# Designing a minibinder for a MerR-type domain

The target is an HTH merR-type domain-containing protein from Pseudomonadota.

Target sequence: MKTYAISEVAARLGLSAHALRYYERAGLLDPVTRVAGRRRYAETDLAWIRFIQRLRATGMPMRQIGGYAQLRRQGEASVDARLALLQEHLQRLAVRESELVAHRAALTEKIEVYRRMQRSAVSNSGKGERK

Starting binder: PTEEDILEDLEFIKGFMESLLKGINGEDEDADEDEEGKKMSPEAAQMNLRFLGQLLDEFVEQYDGYLEQYPGLEKFNPEQFQQVFQQLQQMVNQ

Predicted complex (target, then binder):
């Protein structure tokens, strides 16, 4: 099976080698296999690190990512628990999405108020020529 | 997020800052055997600073909301982390 050196993984994932080692130290990765004192990453390691990056991008706390990582080690025995964790995260994202939509609507309304002021100012400027 | 979630994110950021400092000085305890004692290249240091900056930006963006729910988090002022970040940038650029 294909394995990758840390530099290859870093290049593919847009992470530094240092950050990859820190992910392991912080408990987000299982201990990476060493061959001749060098880390070797499997395709499953790459897929997992990409998924961690997605969880982080969507705002999952490090503690929860770590808990998910521990559950992942249990394989099929933990599928229900892992699903529940991801469903909870998705629900929190849905709440934040709804809040952002509401904020965007409020901003849009405020912009329209100012656009009406601009139209009134332009109209008054044209009327001011008659004054 | 719970207060414990927020504190774990802060510990992650702090741990990365400390680990980065060690890496810049060639003191990285996690380095592979063929890289023991090697100082981080300027290019690698800049890449790590960009990653740290992203972590800090994420925290700073949410801090006011966190502080509203958990006033005790005031002691983890983002300005202190930003000062350490600037010091690390100066070390890499000097």
């Amino acid at each position: 099976m294909k394995t990758y050196a840390i530099s290859e993984v870093a290049a593919r994932l847009g992470l530094s080698a240092h950050a990859l080692r820190y992910y392991e130290r912080a408990g987000l990765l299982d201990p990476v296999t060493r061959v001749a004192g060098r880390r070797r990453y499997a395709e499953t390691d790459l897929a997992w690190i990409r998924f961690i990056q997605r969880l982080r991008a969507t705002g999952m706390p490090m503690r929860q990512i770590g808990g998910y990582a521990q559950l992942r080690r249990q394989g099929e025995a933990s599928v229900d628990a892992r699903l529940a964790l991801l469903q909870e995260h998705l629900q929190r994202l849905a709440v934040r999405e709804s809040e952002l939509v509401a904020h965007r609507a409020a901003l849009t309304e405020k912009i329209e108020v100012y656009r009406r002021m601009q139209r009134s100012a332009v109209s008054n400027s044209g009327k001011g020529e008659r004054k | 997020p719970t207060e414990e979630d927020i504190l774990e994110d802060l510990e992650f950021i702090k741990g990365f800052m400390e680990s980065l400092l060690k890496g810049i000085n060639g003191e990285d305890e996690d380095a592979d055997e063929d890289e023991e004692g090697k100082k981080m290249s300027p290019e690698a240091a800049q890449m790590n600073l960009r990653f740290l900056g992203q972590l800090l930006d994420e925290f700073v963006e949410q801090y006011d909301g966190y502080l509203e729910q958990y006033p005790g988090l005031e002691k983890f002022n983002p300005e202190q982390f930003q000062q350490v970040f600037q010091q690390l940038q100066q070390m890499v650029n000097q």

Every structure and binding outcome here comes from computation rather than experiment.

## The first helix and the acidic loop

The first candidate paired Gly15Val with Glu33Gln in the binder, and predicted affinity decreased sharply. Val15, in the first helix, packed against target Tyr22, which glycine had only grazed. In the loop, however, Gln33 lost the backbone hydrogen bond that glutamate had made with target Gly37. The starting design remained the incumbent.

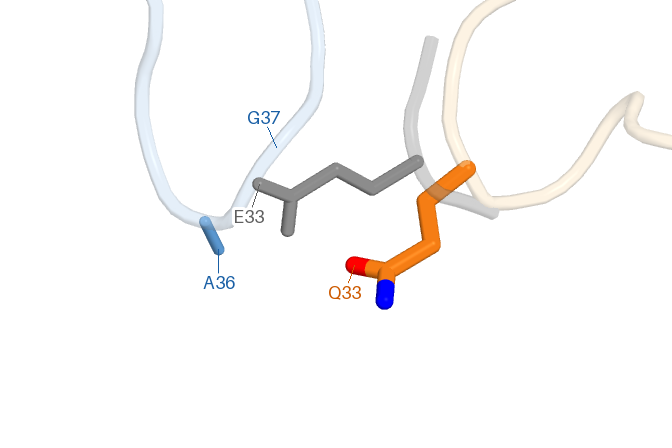
Glu33Gln near target Ala36 and Gly37, with the old side chain gray, the new one orange and target residues blue. Dashes in these pictures mark polar contacts in a single prediction; only those that persist from model to model count as bonds in the text.

With Asp28Pro and Phe51Leu, the modelled interaction got much weaker. Loop residue Asp28 had hydrogen-bonded to target His18 and formed a salt bridge with Arg21, neither of which proline's side chain can do. In the second helix, leucine gave up phenylalanine's packing against target Leu15, Ala19 and Tyr23, and the binder shifted position.

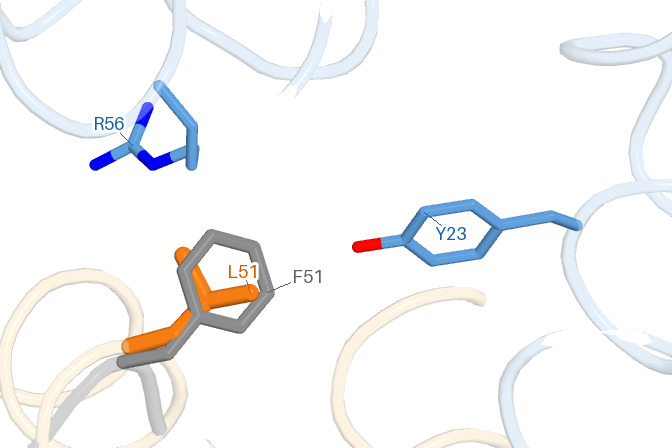
Phe51Leu near target Tyr23 and Arg56, with the old binder overlaid on the new pose.

Ser19Leu with Glu33Gln was disfavored by the calculation. Leu19 packed against target His18 and Tyr22 but lacked serine's hydrogen bonding to the histidine. Gln33 kept its backbone bond this time, suggesting that the polar contact at binder position 19 mattered.

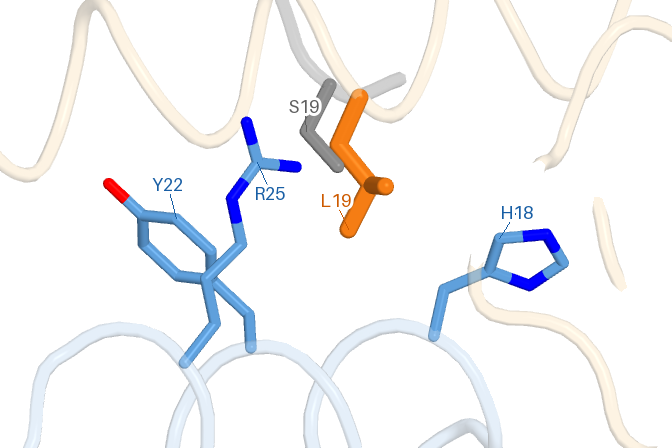
Ser19Leu beside target His18, Tyr22 and Arg25.

Computed binding fell steeply with Asp9Pro, Glu33His and Asn48Leu. No reliable pose emerged, so the new contacts are unknown. Asp9 had hydrogen-bonded to the backbone of target Met62, and Asn48 to target Ser16. Neither replacement side chain can do that, and proline may also have disrupted the first helix.

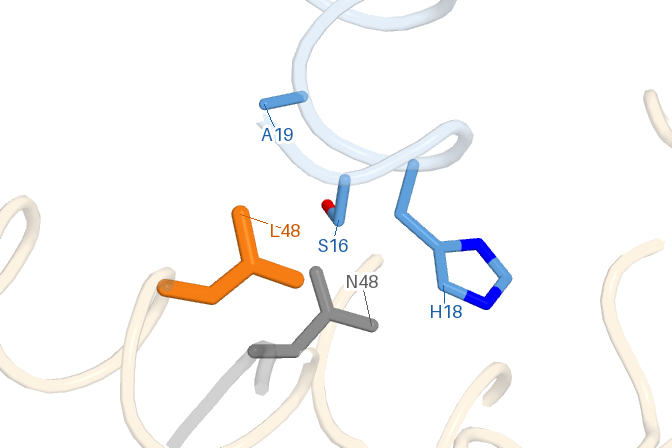
Asn48Leu with target Ser16, His18 and Ala19.

Leu20Asn, Asp30Glu and Asp34Tyr were predicted to destabilize the complex greatly, and the binder could not be placed with confidence. The loop aspartates had formed salt bridges with target Arg25 and Arg38. Lengthening one and neutralizing the other may have spoiled that match, though the change at the binder's lightly contacting Leu20 could also have contributed.

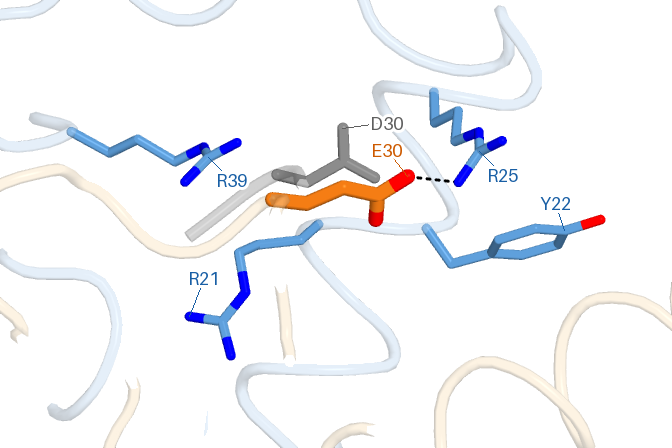
Asp30Glu amid target Arg21, Tyr22, Arg25 and Arg39.

Next came Glu4Asp, Glu8Gln and Ser19Met, with a large decrease in predicted affinity. Both glutamates had rested against target Arg63, and neither replacement held a steady contact. Methionine, like leucine before it, packed against target His18 and Tyr22 without serine's hydrogen bonding.

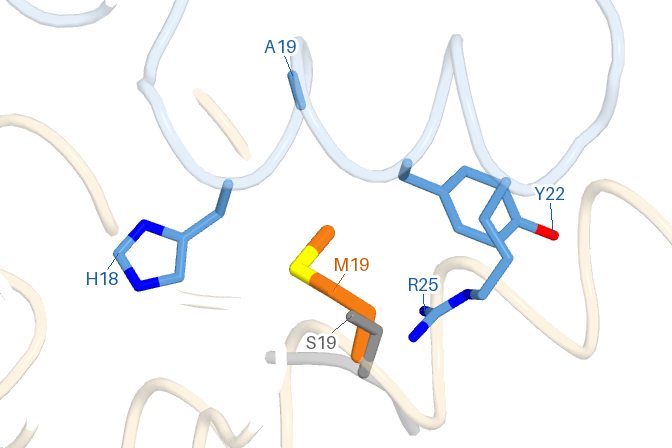
Ser19Met with target His18, Ala19, Tyr22 and Arg25.

The calculation strongly disfavored Glu4Leu, Phe16Leu and Leu55Thr, finding no dependable pose. The binder's Phe16 had lain against target His18, Ala19 and Tyr22, while Glu4 touched Arg63 and Leu55 only brushed Arg56. Losing the broad aromatic ring is a plausible cause, but it was not tested alone.

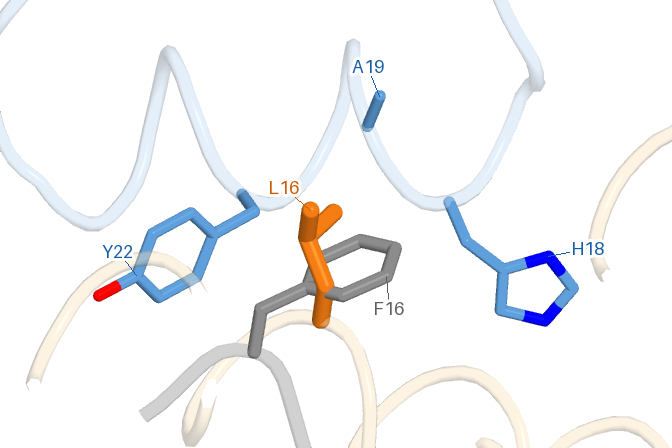
Phe16Leu beside target His18, Ala19 and Tyr22.

## Contacts along both helices

Glu29Asp and Leu55Arg made the modelled interaction weaker. The shorter Asp29 lost the loop's salt bridge from that position to target Arg25. In the second helix, Arg55 brought a positive charge close to target Arg56, where repulsion would be expected.

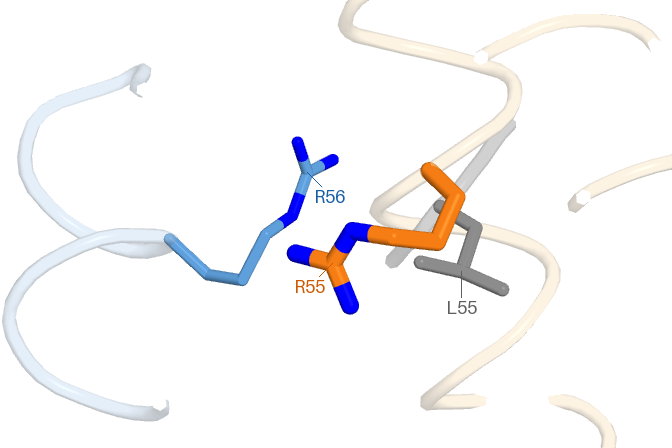
Leu55Arg next to target Arg56.

For Gly15Trp with Glu58Trp, computed binding went far down, leaving no trustworthy pose. Tryptophan could not replace the salt bridge between binder Glu58 and target Arg56. At binder position 15, it may have crowded the space beside target Tyr22.

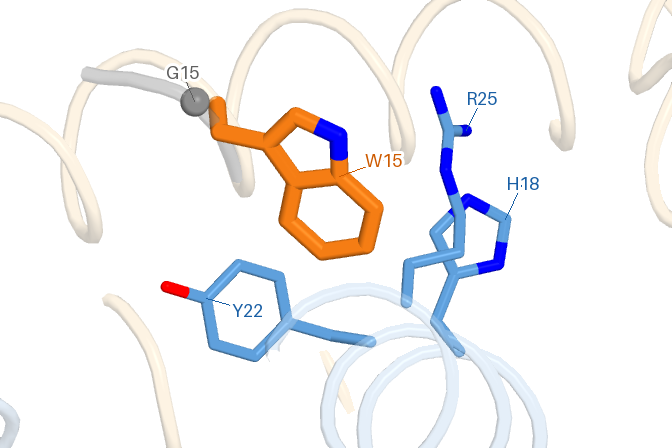
Gly15Trp near target His18, Tyr22 and Arg25.

Predicted affinity decreased with Asp9Gly, Phe51Tyr and Leu55Met. Glycine lost the hydrogen bond to the backbone of target Met62. Tyr51 hydrogen-bonded to target Tyr23 and still packed against Ala19, but no longer against Leu15. Met55, like leucine, scarcely reached target Arg56.

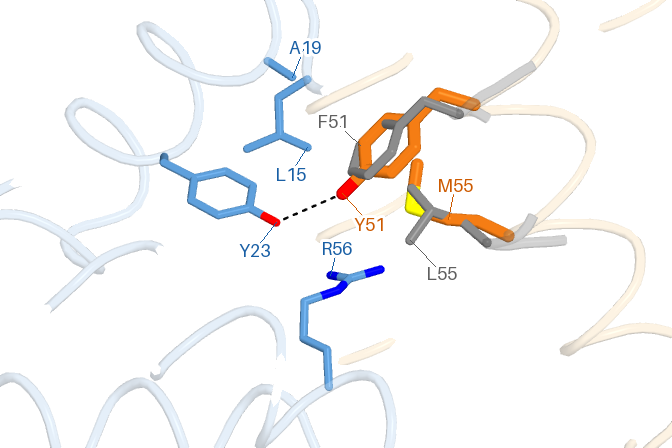
Phe51Tyr and Leu55Met with target Leu15, Ala19, Tyr23 and Arg56.

A candidate carrying Glu4Arg, Asp5Glu and Asp34Phe was predicted to destabilize the complex. Arg4 lost contact with target Arg63. Glu5 packed against that arginine but lacked aspartate's salt bridge to it and hydrogen bond to target Gln64. Phe34 still lay against target Arg38, without a charge to pair with it.

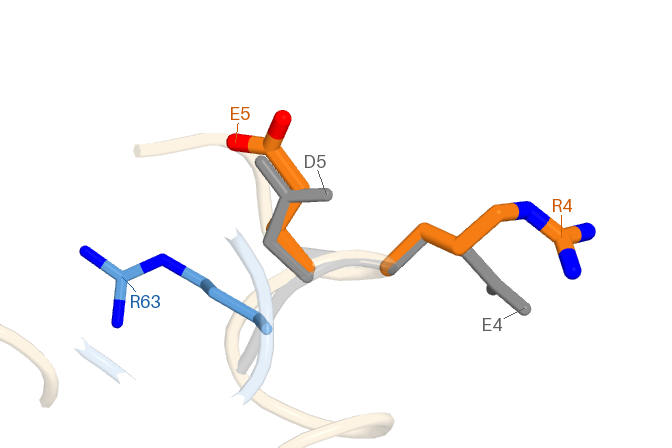
Asp5Glu and Glu4Arg near target Arg63, with the old binder overlaid on the new pose.

Glu4Trp, Ala31Gln and Phe51Trp left the modelled interaction far weaker. Trp4 maintained packing against target Arg63, and Gln31 stayed as peripheral as alanine. Trp51 kept contact with target Tyr23 but lost Leu15 and Ala19, suggesting that the larger ring fitted this patch poorly. The starting design was still the incumbent.

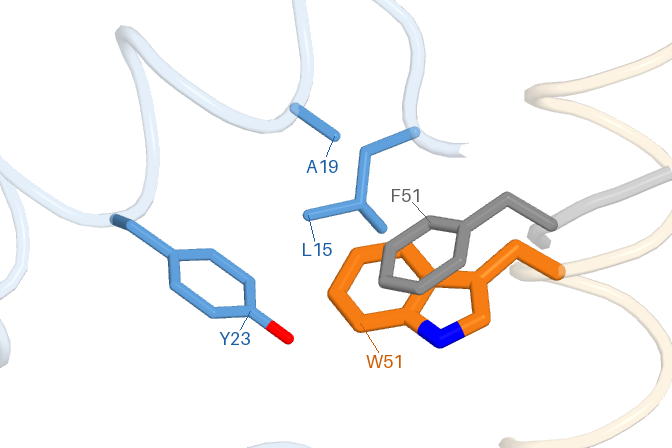
Phe51Trp with target Leu15, Ala19 and Tyr23.

## Around target Ser16 and His18

Asn48Asp and Gln54Lys, both in the second helix, increased predicted affinity. Asn48 had hydrogen-bonded to target Ser16 and simply packed against His18, whereas aspartate hydrogen-bonded to both. A carboxylate is a good acceptor for hydroxyl and imidazole donors, and binder position 54 made no steady contact before or after. Asp48 is therefore the likelier contributor, although it was not isolated. Both substitutions were carried into the new incumbent.

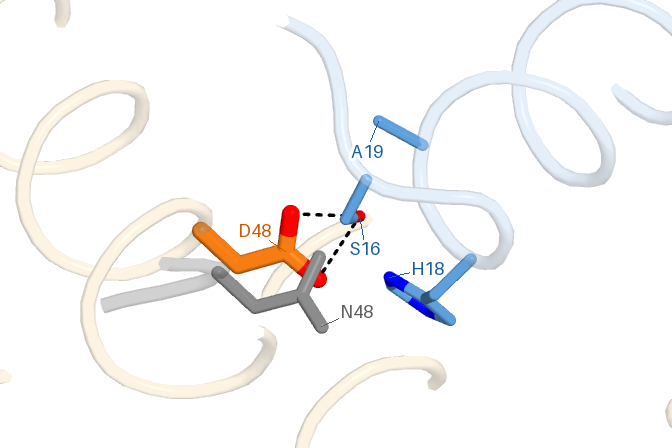
Asn48Asp beside target Ser16, His18 and Ala19.

When Ala31Glu, Met47Phe and Asp48Asn were applied to that incumbent, computed binding went down. Glu31 only skimmed target Arg21 and Arg39, while Phe47 added Gly14 to methionine's contacts with target Leu15 and Ser16. Restoring asparagine removed the hydrogen bond to target His18, which supports a role for Asp48 without proving it.

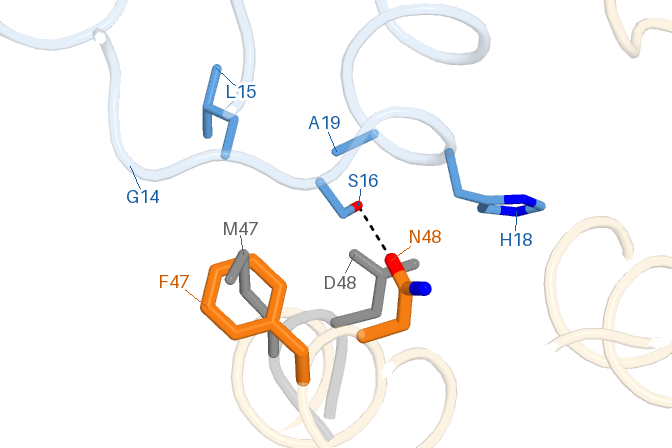
Met47Phe and Asp48Asn with target Gly14, Leu15, Ser16, His18 and Ala19.

## The target's arginines and their neighbors

Asp5Glu, Ala31Val and Val60Ala were favored by the calculation. Val31 packed against target Arg21, which alanine had hardly reached, and binder position 60 remained without steady contact. Glu5 again traded aspartate's polar contacts for packing against target Arg63, while binder Asp9 moved from the backbone of Met62 to that of Arg63. A similar rearrangement had accompanied Asp5Glu in an earlier, disfavored candidate, so it cannot explain the gain by itself. All three substitutions joined the incumbent.

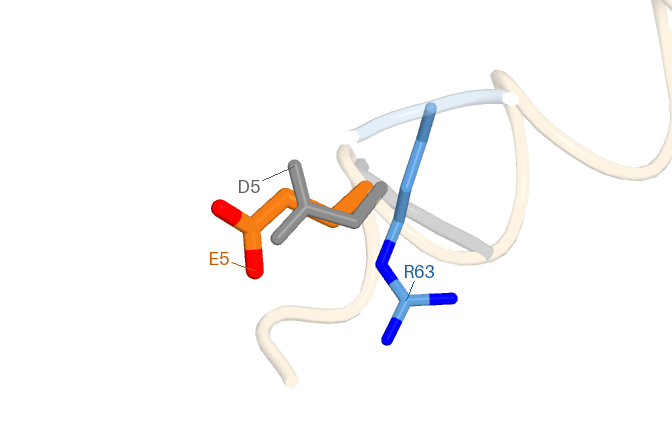
Asp5Glu near target Arg63, with the old binder overlaid on the new pose.

The modelled interaction got weaker with Glu5Ser, Asp9Gly and Ser19Pro. Ser5 still packed against target Arg63, but Gly9 surrendered aspartate's hydrogen bond and salt bridge to it. Pro19 rested against target Arg25, losing serine's hydrogen bonds to His18 and Arg25. Glycine and proline may also have loosened the first helix.

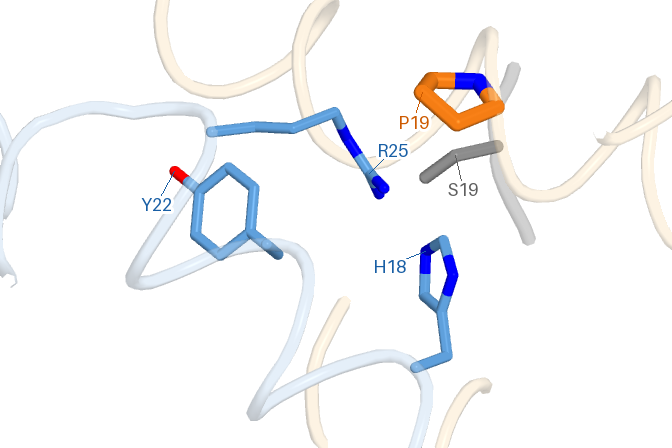
Ser19Pro with target His18, Tyr22 and Arg25.

Phe51Pro with Leu55Met decreased predicted affinity. Methionine preserved the packing that Leu55 now made against target Met62. Phe51 only grazed target Tyr23, Arg56 and Met62 in this incumbent, and proline made no steady contact. That small loss explains little, so distortion of the second helix is a possible cause.

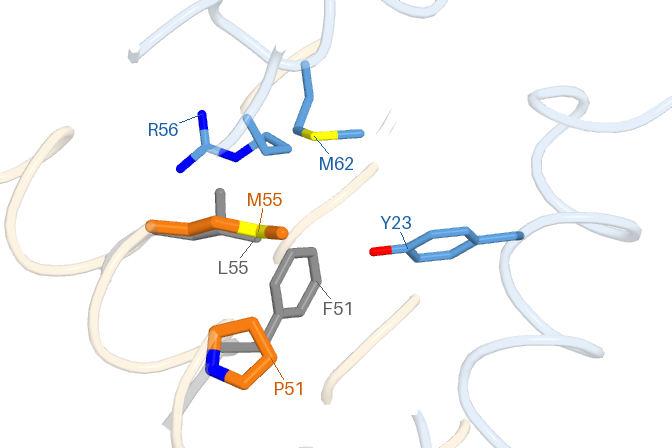
Leu55Met and Phe51Pro with target Tyr23, Arg56 and Met62.

## What this target wants

The best design carried Asp5Glu, Ala31Val, Asn48Asp, Gln54Lys and Val60Ala. Its modelled interaction was much stronger than the starting design's, and its interface was confidently predicted.

Final binder: PTEEEILEDLEFIKGFMESLLKGINGEDEDVDEDEEGKKMSPEAAQMDLRFLGKLLDEFAEQYDGYLEQYPGLEKFNPEQFQQVFQQLQQMVNQ

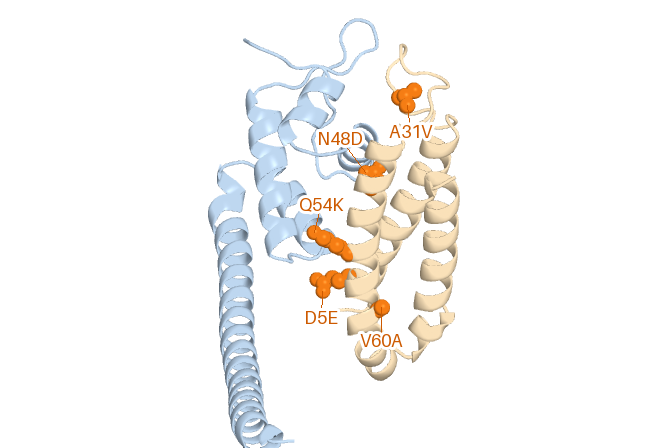
The final complex, with the target pale blue, the binder pale orange and side chains that differ from the start as orange spheres.

The predictions favor an aromatic center surrounded by polar and acidic groups, though substitutions were always tested in combination. In the binder's first helix, Phe12 and Phe16 packed around target Tyr22, Ser19 hydrogen-bonded to His18 and Arg25, and Asp9 engaged Arg63. In the second, Asp48 bonded to target Ser16 and His18, Leu55 covered Met62, and Glu58 paired with Arg56.

For the loop, the calculations favor keeping the acids: binder Asp28 paired with target Arg21, and Asp30 and Asp32 with Arg39. A compact hydrophobic residue at binder position 31 appeared to suit the side of target Arg21.

The predictions argue against proline within the helices, bulk at binder position 15, nonpolar replacements for Ser19, and positive charge near target Arg56. They also favor retaining binder Phe51: despite its light final contacts, every candidate that replaced it was disfavored.